Shaping a nanobody against sulfurtransferase TusA

The surface of TusA that this nanobody covers is mostly helical, with a few loop residues, and it mixes nonpolar, polar and charged side chains. All structures and outcomes here are computed, and none has been measured in an experiment.

Target sequence: MNADVKVDAKGLSCPMPIVRAKKAIDALESGQVMELETTDKGSVNDFQGWVKQTNHEMLGTEEENGVYRFFVKKV

Starting nanobody: EVQLVESGGGLVQPGRSLTLSCAASGFTESIEYVGWYRQAPGKQRELVAAILEDLILYADSVKGRFTISRDNAKNSIYLQMNSLRPEDTALYYCAALDEAKEKVYWGQGTQVTVSS

Computed backbone of the complex, before any changes:
């Protein structure tokens, strides 16, 4: 799945993945897609909650080798 | 230097309320990212509530029961916890982000125990 911006938050603990994701998606235009990569399992639930509360669209999630990837479209 | 000090925890019965306070010091300008996190024994630390610039976030498990607020004049962050449940039992931490250093500062935590 393609993204307009890739946010690298691997190795960072909460709340840093969400902070970086918010900064990146705030700089996007409607319809653009952000990919977030994180290795912090605790941040997964927090990030999903953030997407739900902002009404952005979760396009997909992937997990491989301890890396969680989220694809979020700015609405 | 930068310090966060939590207070207000305690032992309460289910259905009761508590207010947690976090006194922040050592920050020179506005703190745009602040939050309350909790950690129960054997579990990962999880977000309870946060203020992220123009957004307020709550964990699904506390939405409608907990309210985060802040008082910039006092450099204080609050968590009002209503309708407490045994599942809310945890050590509650205040967190604040120093954006220039990309460093999150944590308080020592205040214990909240909800039990009959």
């Amino acid at each position: 799945m393609n993204a307009d911006v890739k946010v690298d938050a691997k190795g960072l603990s909460c709340p840093m993945p969400i902070v970086r994701a918010k900064k990146a998606i705030d700089a996007l235009e409607s319809g653009q897609v952000m990919e977030l990569e994180t290795t912090d399992k605790g941040s997964v639930n927090d990030f999903q909650g953030w997407v739900k509360q902002t009404n952005h669209e979760m396009l997909g999630t992937e997990e491989e080798n301890g890396v969680y990837r989220f694809f979020v479209k700015k609405v | 230097e930068v310090q966060l000090v939590e207070s207000g925890g305690g032992l309460v019965q289910p259905g009761r309320s508590l207010t947690l306070s976090c006194a922040a010091s050592g920050f020179t300008e506005s703190i745009e990212y602040v939050g309350w996190y909790r950690q129960a024994p054997g579990k990962q630390r999880e977000l309870v509530a946060a203020i992220l610039e123009d957004l307020i976030l709550y964990a699904d498990s506390v939405k409608g029961r907990f309210t985060i607020s802040r008082d910039n004049a006092k450099n204080s962050i609050y968590l009002q916890m209503n309708s407490l449940r045994p599942e809310d039992t945890a050590l509650y931490y205040c967190a604040a982000l120093d954006e220039a250093k990309e460093k999150v500062y944590w308080g020592q935590g205040t214990q909240v125990t909800v039990s009959s």

Residues are numbered sequentially along each chain, without an antibody numbering scheme. TusA residues are marked as the target's, and all others belong to the binder. Each step mutates the running best, initially the starting nanobody, and is compared with it.

In the CDR2 loop, L57 rests on target W50 and Q53. In CDR3, L97 meets target V19, and V104 meets target P15 and M16. Do L57M, L97D and V104A make the association less stable? Yes, it is predicted to become less stable, and the mutations are dropped. No reliable bound arrangement emerges, but placing a charge beside a valine and shrinking a nonpolar side chain are plausible costs.

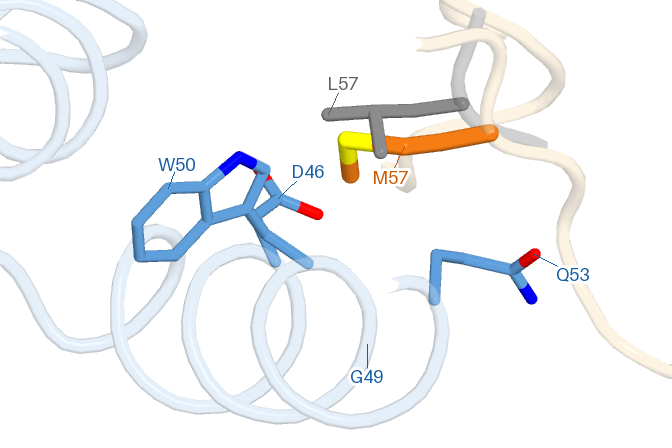
L57M near target D46, G49, W50 and Q53, with the old side chain gray, the new one orange and target residues blue. These views use one predicted model apiece and draw its polar contacts as dashes; the description keeps to bonds found in a majority of the models.

Y33 in CDR1 lies against target V19, and L55 in CDR2 against target K22. Are Y33F and L55G likely to harm binding? No, they are predicted to be roughly neutral, and the running best stays. F33 touches target P15 and V19, while G55 has no lasting contact. Framework Y37 gains a hydrogen bond to target D46, and E53 loses its salt bridge to target K22, so gains and losses may cancel.

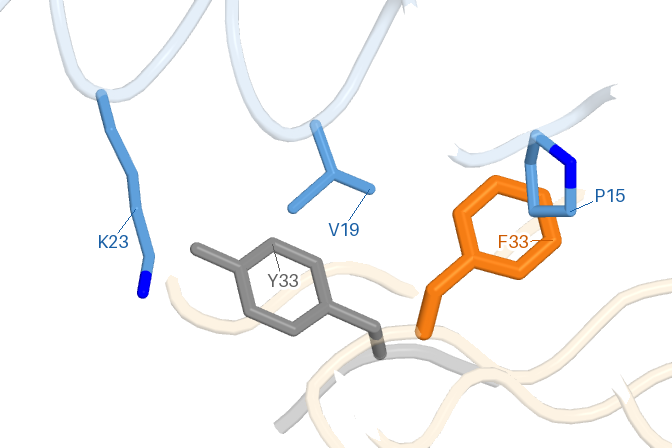
Y33F near target P15, V19 and K23.

Y33 and L97 both touch target V19, and L55 touches target K22. How does a variant with Y33M, L55Q and L97I fare? It is predicted to fare about equally and is not kept. M33 and I97 spread onto target P15, I97 also reaches target M16, and Q55 hydrogen-bonds to target W50. Losing the salt bridge from E53 to target K22 may offset these additions.

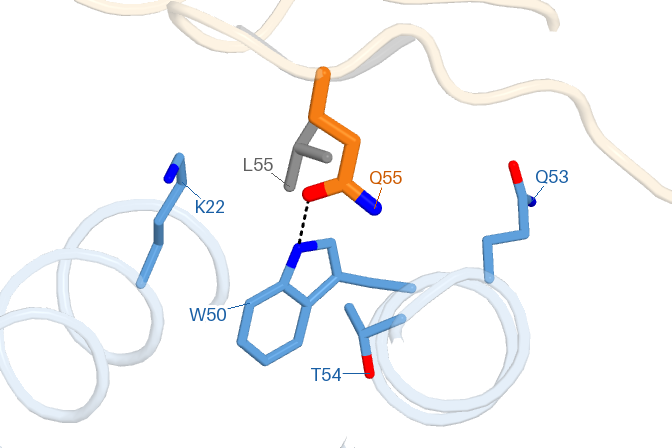
L55Q near target K22, W50, Q53 and T54.

E32 in CDR1 has no steady partner, while L57 leans on target W50 and Q53. Do E32Y and L57N destabilize the association? No, the modelled association becomes more stable, and this variant is the new running best. Y32 lies across target V19 and K23, and N57 touches target G49 and hydrogen-bonds to the backbone of target D46. L52 and L55 also settle against target W50. An aromatic ring probably suits the valine and the lysine's hydrocarbon stem, while an amide offers hydrogen bonds that leucine's side chain cannot. Either mutation, or both, could be responsible.

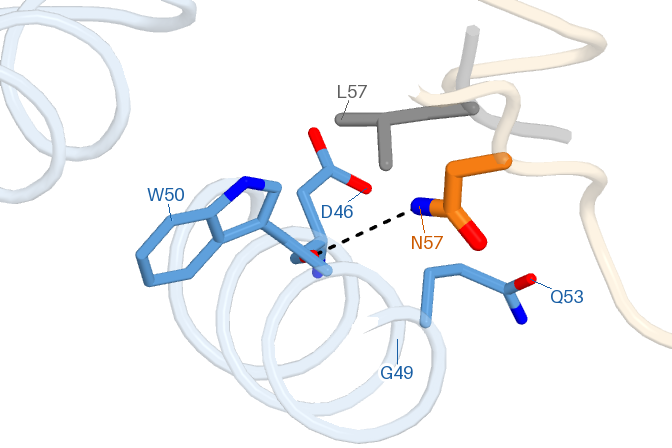
L57N near target D46, G49, W50 and Q53.

E53 forms a salt bridge with target K22 close to the negatively charged target D26, N57 contacts target D46 and G49, and E99 pairs with target K23. Are E53H, N57H and E99W likely to be harmful? Yes, they are predicted to be very harmful and are discarded. The variant cannot be placed reliably on the target. Removing two acidic partners of the lysines while adding three rings may be too disruptive.

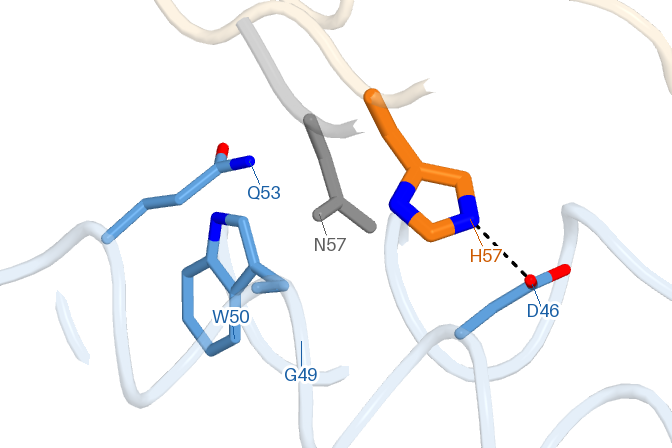
N57H near target D46, G49, W50 and Q53.

Y32 covers target V19 and K23, and Y33 now rests on target P15. How does the Y32E and Y33F variant compare with the running best? It fares worse in the prediction and is set aside. F33 keeps the proline contact, but E32 finds no regular partner, and N57 loses its hydrogen bond to target D46. The missing ring at position 32 seems the likelier cause, although the two mutations are not separated.

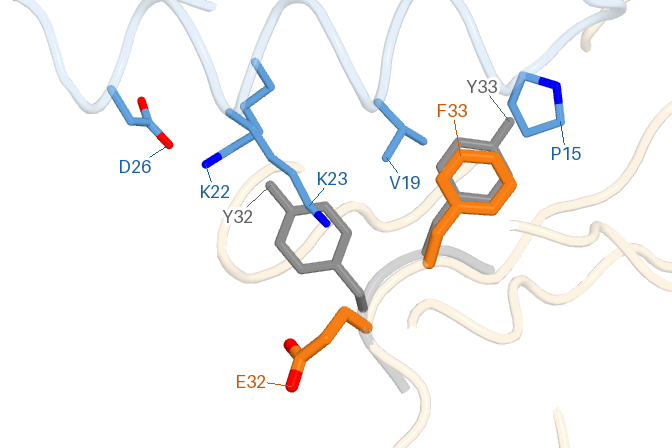
Y33F and Y32E near target P15, V19, K22, K23 and D26.

I56 only grazes target Q53, while N57 engages target D46 and G49. Do I56L and N57L make the complex less stable? Yes, its computed stability falls, and the running best is unchanged. L56 stays marginal, and L57 returns to target W50 and Q53 without a hydrogen bond. This suggests that position 57 is better served by an amide than by a purely nonpolar side chain.

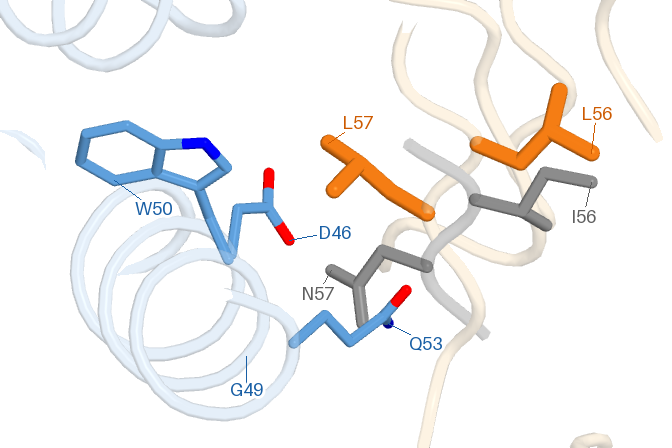
N57L and I56L near target D46, G49, W50 and Q53.

Y33 sits on target P15, E53 pairs with target K22, and L97 touches target V19. Are Y33L, E53L and L97N likely to hurt binding? Yes, the predicted harm is large, and none is retained. There is no dependable model of the new contacts. The variant gives up a ring and a charge and puts a polar group by the valine, any of which might contribute.

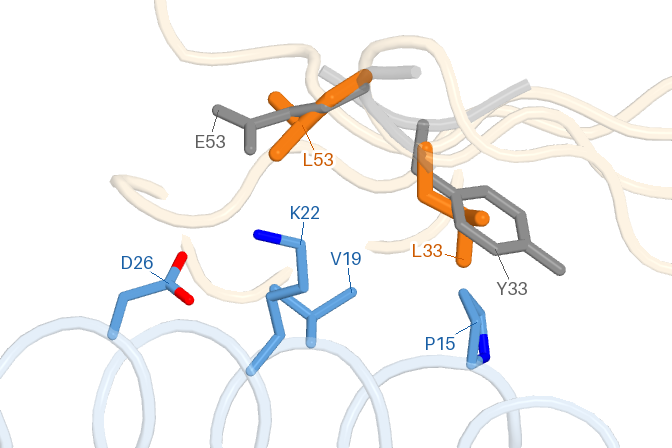
E53L and Y33L, overlaid on the earlier design's pose, near target P15, V19, K22 and D26.

L55 rests on target W50, I56 brushes target Q53, and E102 in CDR3 forms a salt bridge with target R20. How does the nanobody fare with L55M, I56L and E102Q? It is predicted to fare worse, so the running best stands. M55 spreads over target W50, Q53 and T54, and L56 remains peripheral, but Q102 only skims target M16, R20 and K23. The lost charge pair may outweigh methionine's wider reach.

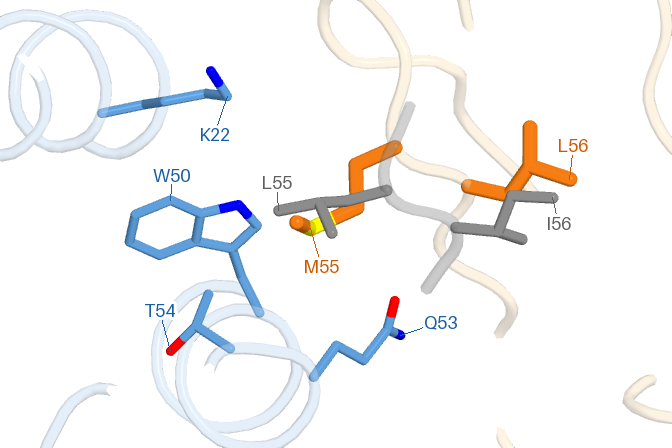
L55M and I56L near target K22, W50, Q53 and T54.

Y33 touches target P15, E53 bridges to target K22 near target D26, and K103 makes no consistent contact. Do Y33F, E53D and K103R weaken the association? No, it is predicted to become more stable, and all three are carried forward. F33 and D53 keep their predecessors' partners, and R103 still has none. Nearby, D54 gains a salt bridge to target K22, L55 reaches target T54, and N57 meets target Q53 while giving up its bond to target D46. A subtle resettling of CDR2 may help, but the contacts do not single out a cause.

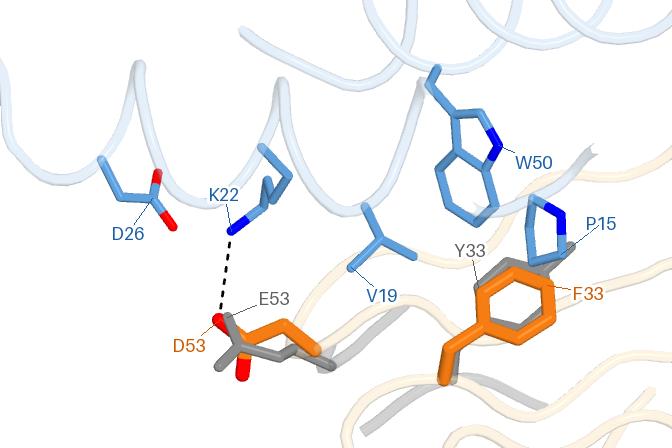
E53D and Y33F near target P15, V19, K22, D26 and W50.

Y32 spans target V19 and K23, I56 lightly brushes target W50 and Q53, and N57 lies against target G49, W50 and Q53. Are Y32D, I56L and N57L likely to be harmful? Yes, severely so in the prediction, and they are rejected. D32 has no lasting contact, L56 stays at the edge, and L57 touches target W50 and Q53. A50 and L52 also come away from target W50. Losing both the ring at 32 and the amide at 57 probably compounds the costs suggested earlier.

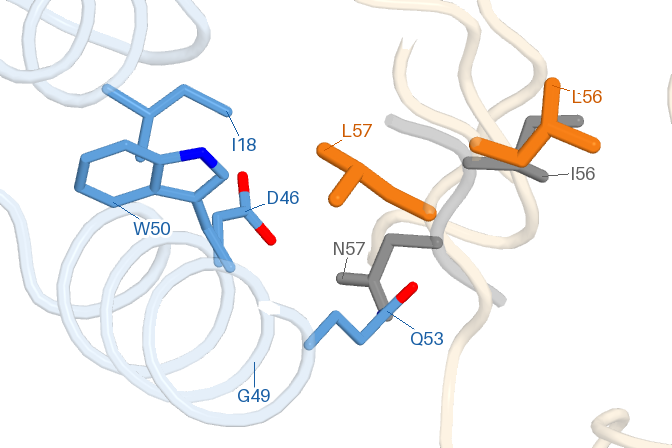
N57L and I56L near target I18, D46, G49, W50 and Q53.

D53 pairs with target K22, L55 contacts target K22, W50 and T54, and N57 contacts target G49, W50 and Q53. How does a variant with D53S, L55G and N57S fare? It is predicted to fare far worse and is dropped. S53 hardly reaches target K22, G55 has no steady partner, and S57 keeps only target Q53. Shrinking three CDR2 side chains likely leaves this patch poorly covered, despite new framework contacts with target C14, D46 and K52.

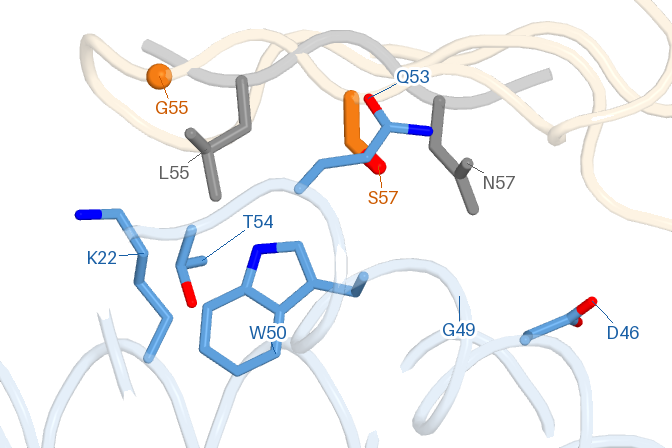
N57S and L55G near target K22, D46, G49, W50, Q53 and T54.

L55 lies among target K22, W50 and T54, I56 grazes target W50 and Q53, and E99 both rests on and pairs with target K23. Do L55E, I56L and E99D make the association less stable? No, the computed association is more stable, and this becomes the running best. E55 forms a salt bridge with target K22, which D53 and D54 release, and a hydrogen bond with target W50. D99 keeps the bridge to target K23, and L56 remains marginal. Glutamate plausibly suits position 55 because it satisfies both the lysine's charge and the tryptophan's ring NH, though its effect is not isolated.

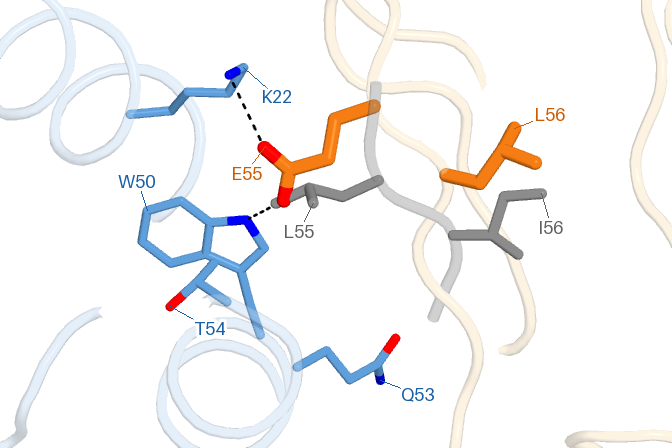
L55E and I56L near target K22, W50, Q53 and T54.

F33 now covers target P15 and V19, and N57 touches target W50 and hydrogen-bonds to target Q53. Are F33H and N57S likely to damage binding? Yes, the expected damage is large, and neither is kept. The bound arrangement is too uncertain to read. Histidine may be too polar for the proline and valine, and serine too short to stand in for asparagine.

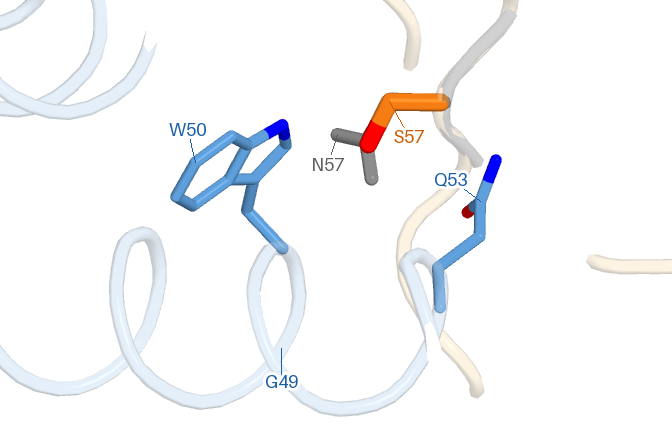
N57S near target G49, W50 and Q53.

Y32 lies on target V19 and K23, and L52 nestles among target V19, K22 and W50. How does the Y32L and L52F variant fare? Far worse, by prediction, so the running best holds. L32 only brushes target K23, F52 keeps target V19 and K22 but leaves target W50, and E55 loses its hydrogen bond to that tryptophan. Leucine probably lacks the reach needed at 32, while phenylalanine may be too bulky at 52.

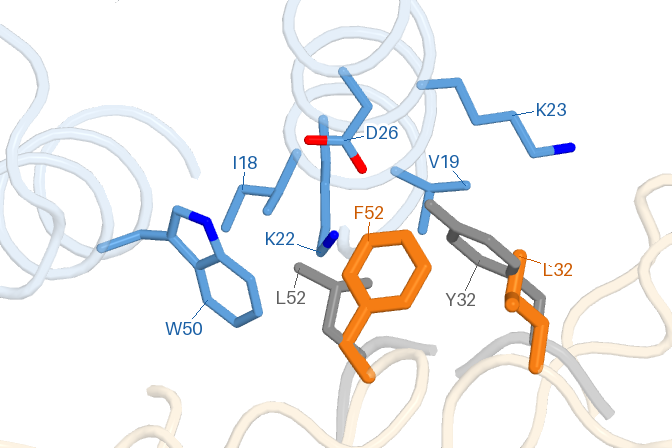
L52F and Y32L near target I18, V19, K22, K23, D26 and W50.

F33 contacts target P15 and V19, L52 contacts target V19, K22 and W50, and N57 contacts target W50 and Q53. Do F33M, L52Q and N57S destabilize the complex? Yes, it is predicted to be much less stable, and they are discarded. No trustworthy placement shows why. Methionine at 33 appears earlier in a neutral variant, so suspicion falls more on the polar glutamine at 52 and the short serine at 57.

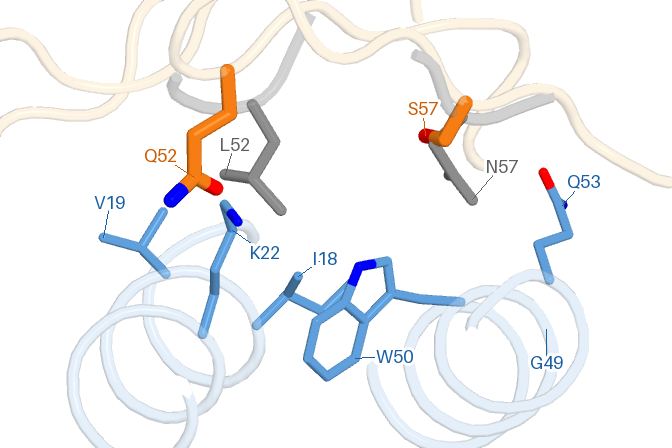
L52Q and N57S, overlaid on the earlier design's pose, near target I18, V19, K22, G49, W50 and Q53.

The overall best design carries E32Y, Y33F, E53D, L55E, I56L, L57N, E99D and K103R. It is predicted to be far better than the starting nanobody, with moderate confidence in its modelled interface.

Final nanobody: EVQLVESGGGLVQPGRSLTLSCAASGFTESIYFVGWYRQAPGKQRELVAAILDDELNYADSVKGRFTISRDNAKNSIYLQMNSLRPEDTALYYCAALDDAKERVYWGQGTQVTVSS

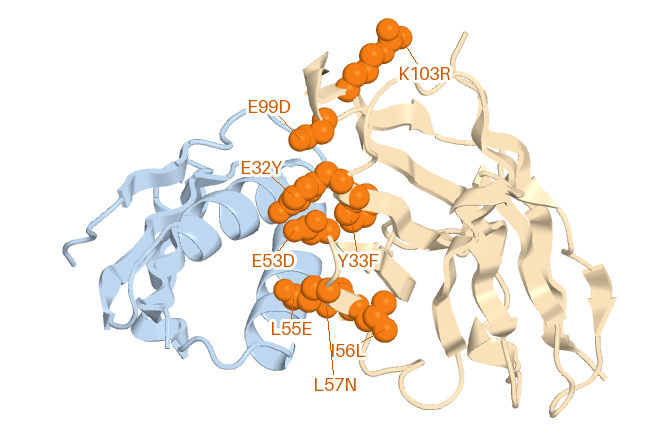
The whole final complex, with the target pale blue, the binder pale orange and side chains that differ from the start as orange spheres.

The predictions favor a binder that covers target P15, M16 and V19 with aromatic and nonpolar side chains: tyrosine at 32, phenylalanine at 33, leucine at 52 and 97, and valine at 104. Around that patch they favor acids at 55, 99 and 102, facing target K22, K23 and R20 respectively. Beside target W50 and Q53 they favor hydrogen-bonding groups, supplied by E55 and N57. Framework residues complete the interface, with Y37 and W106 on target C14, L47 on target D46, and D60 paired with target K52.

Because the mutations come in groups, the preference at any one position is an inference. With that caution, the predictions argue against removing the ring at 32, replacing the asparagine at 57, making 52 bulkier or polar, making 97 polar, or taking away the acidic partners of the target's basic residues without supplying others.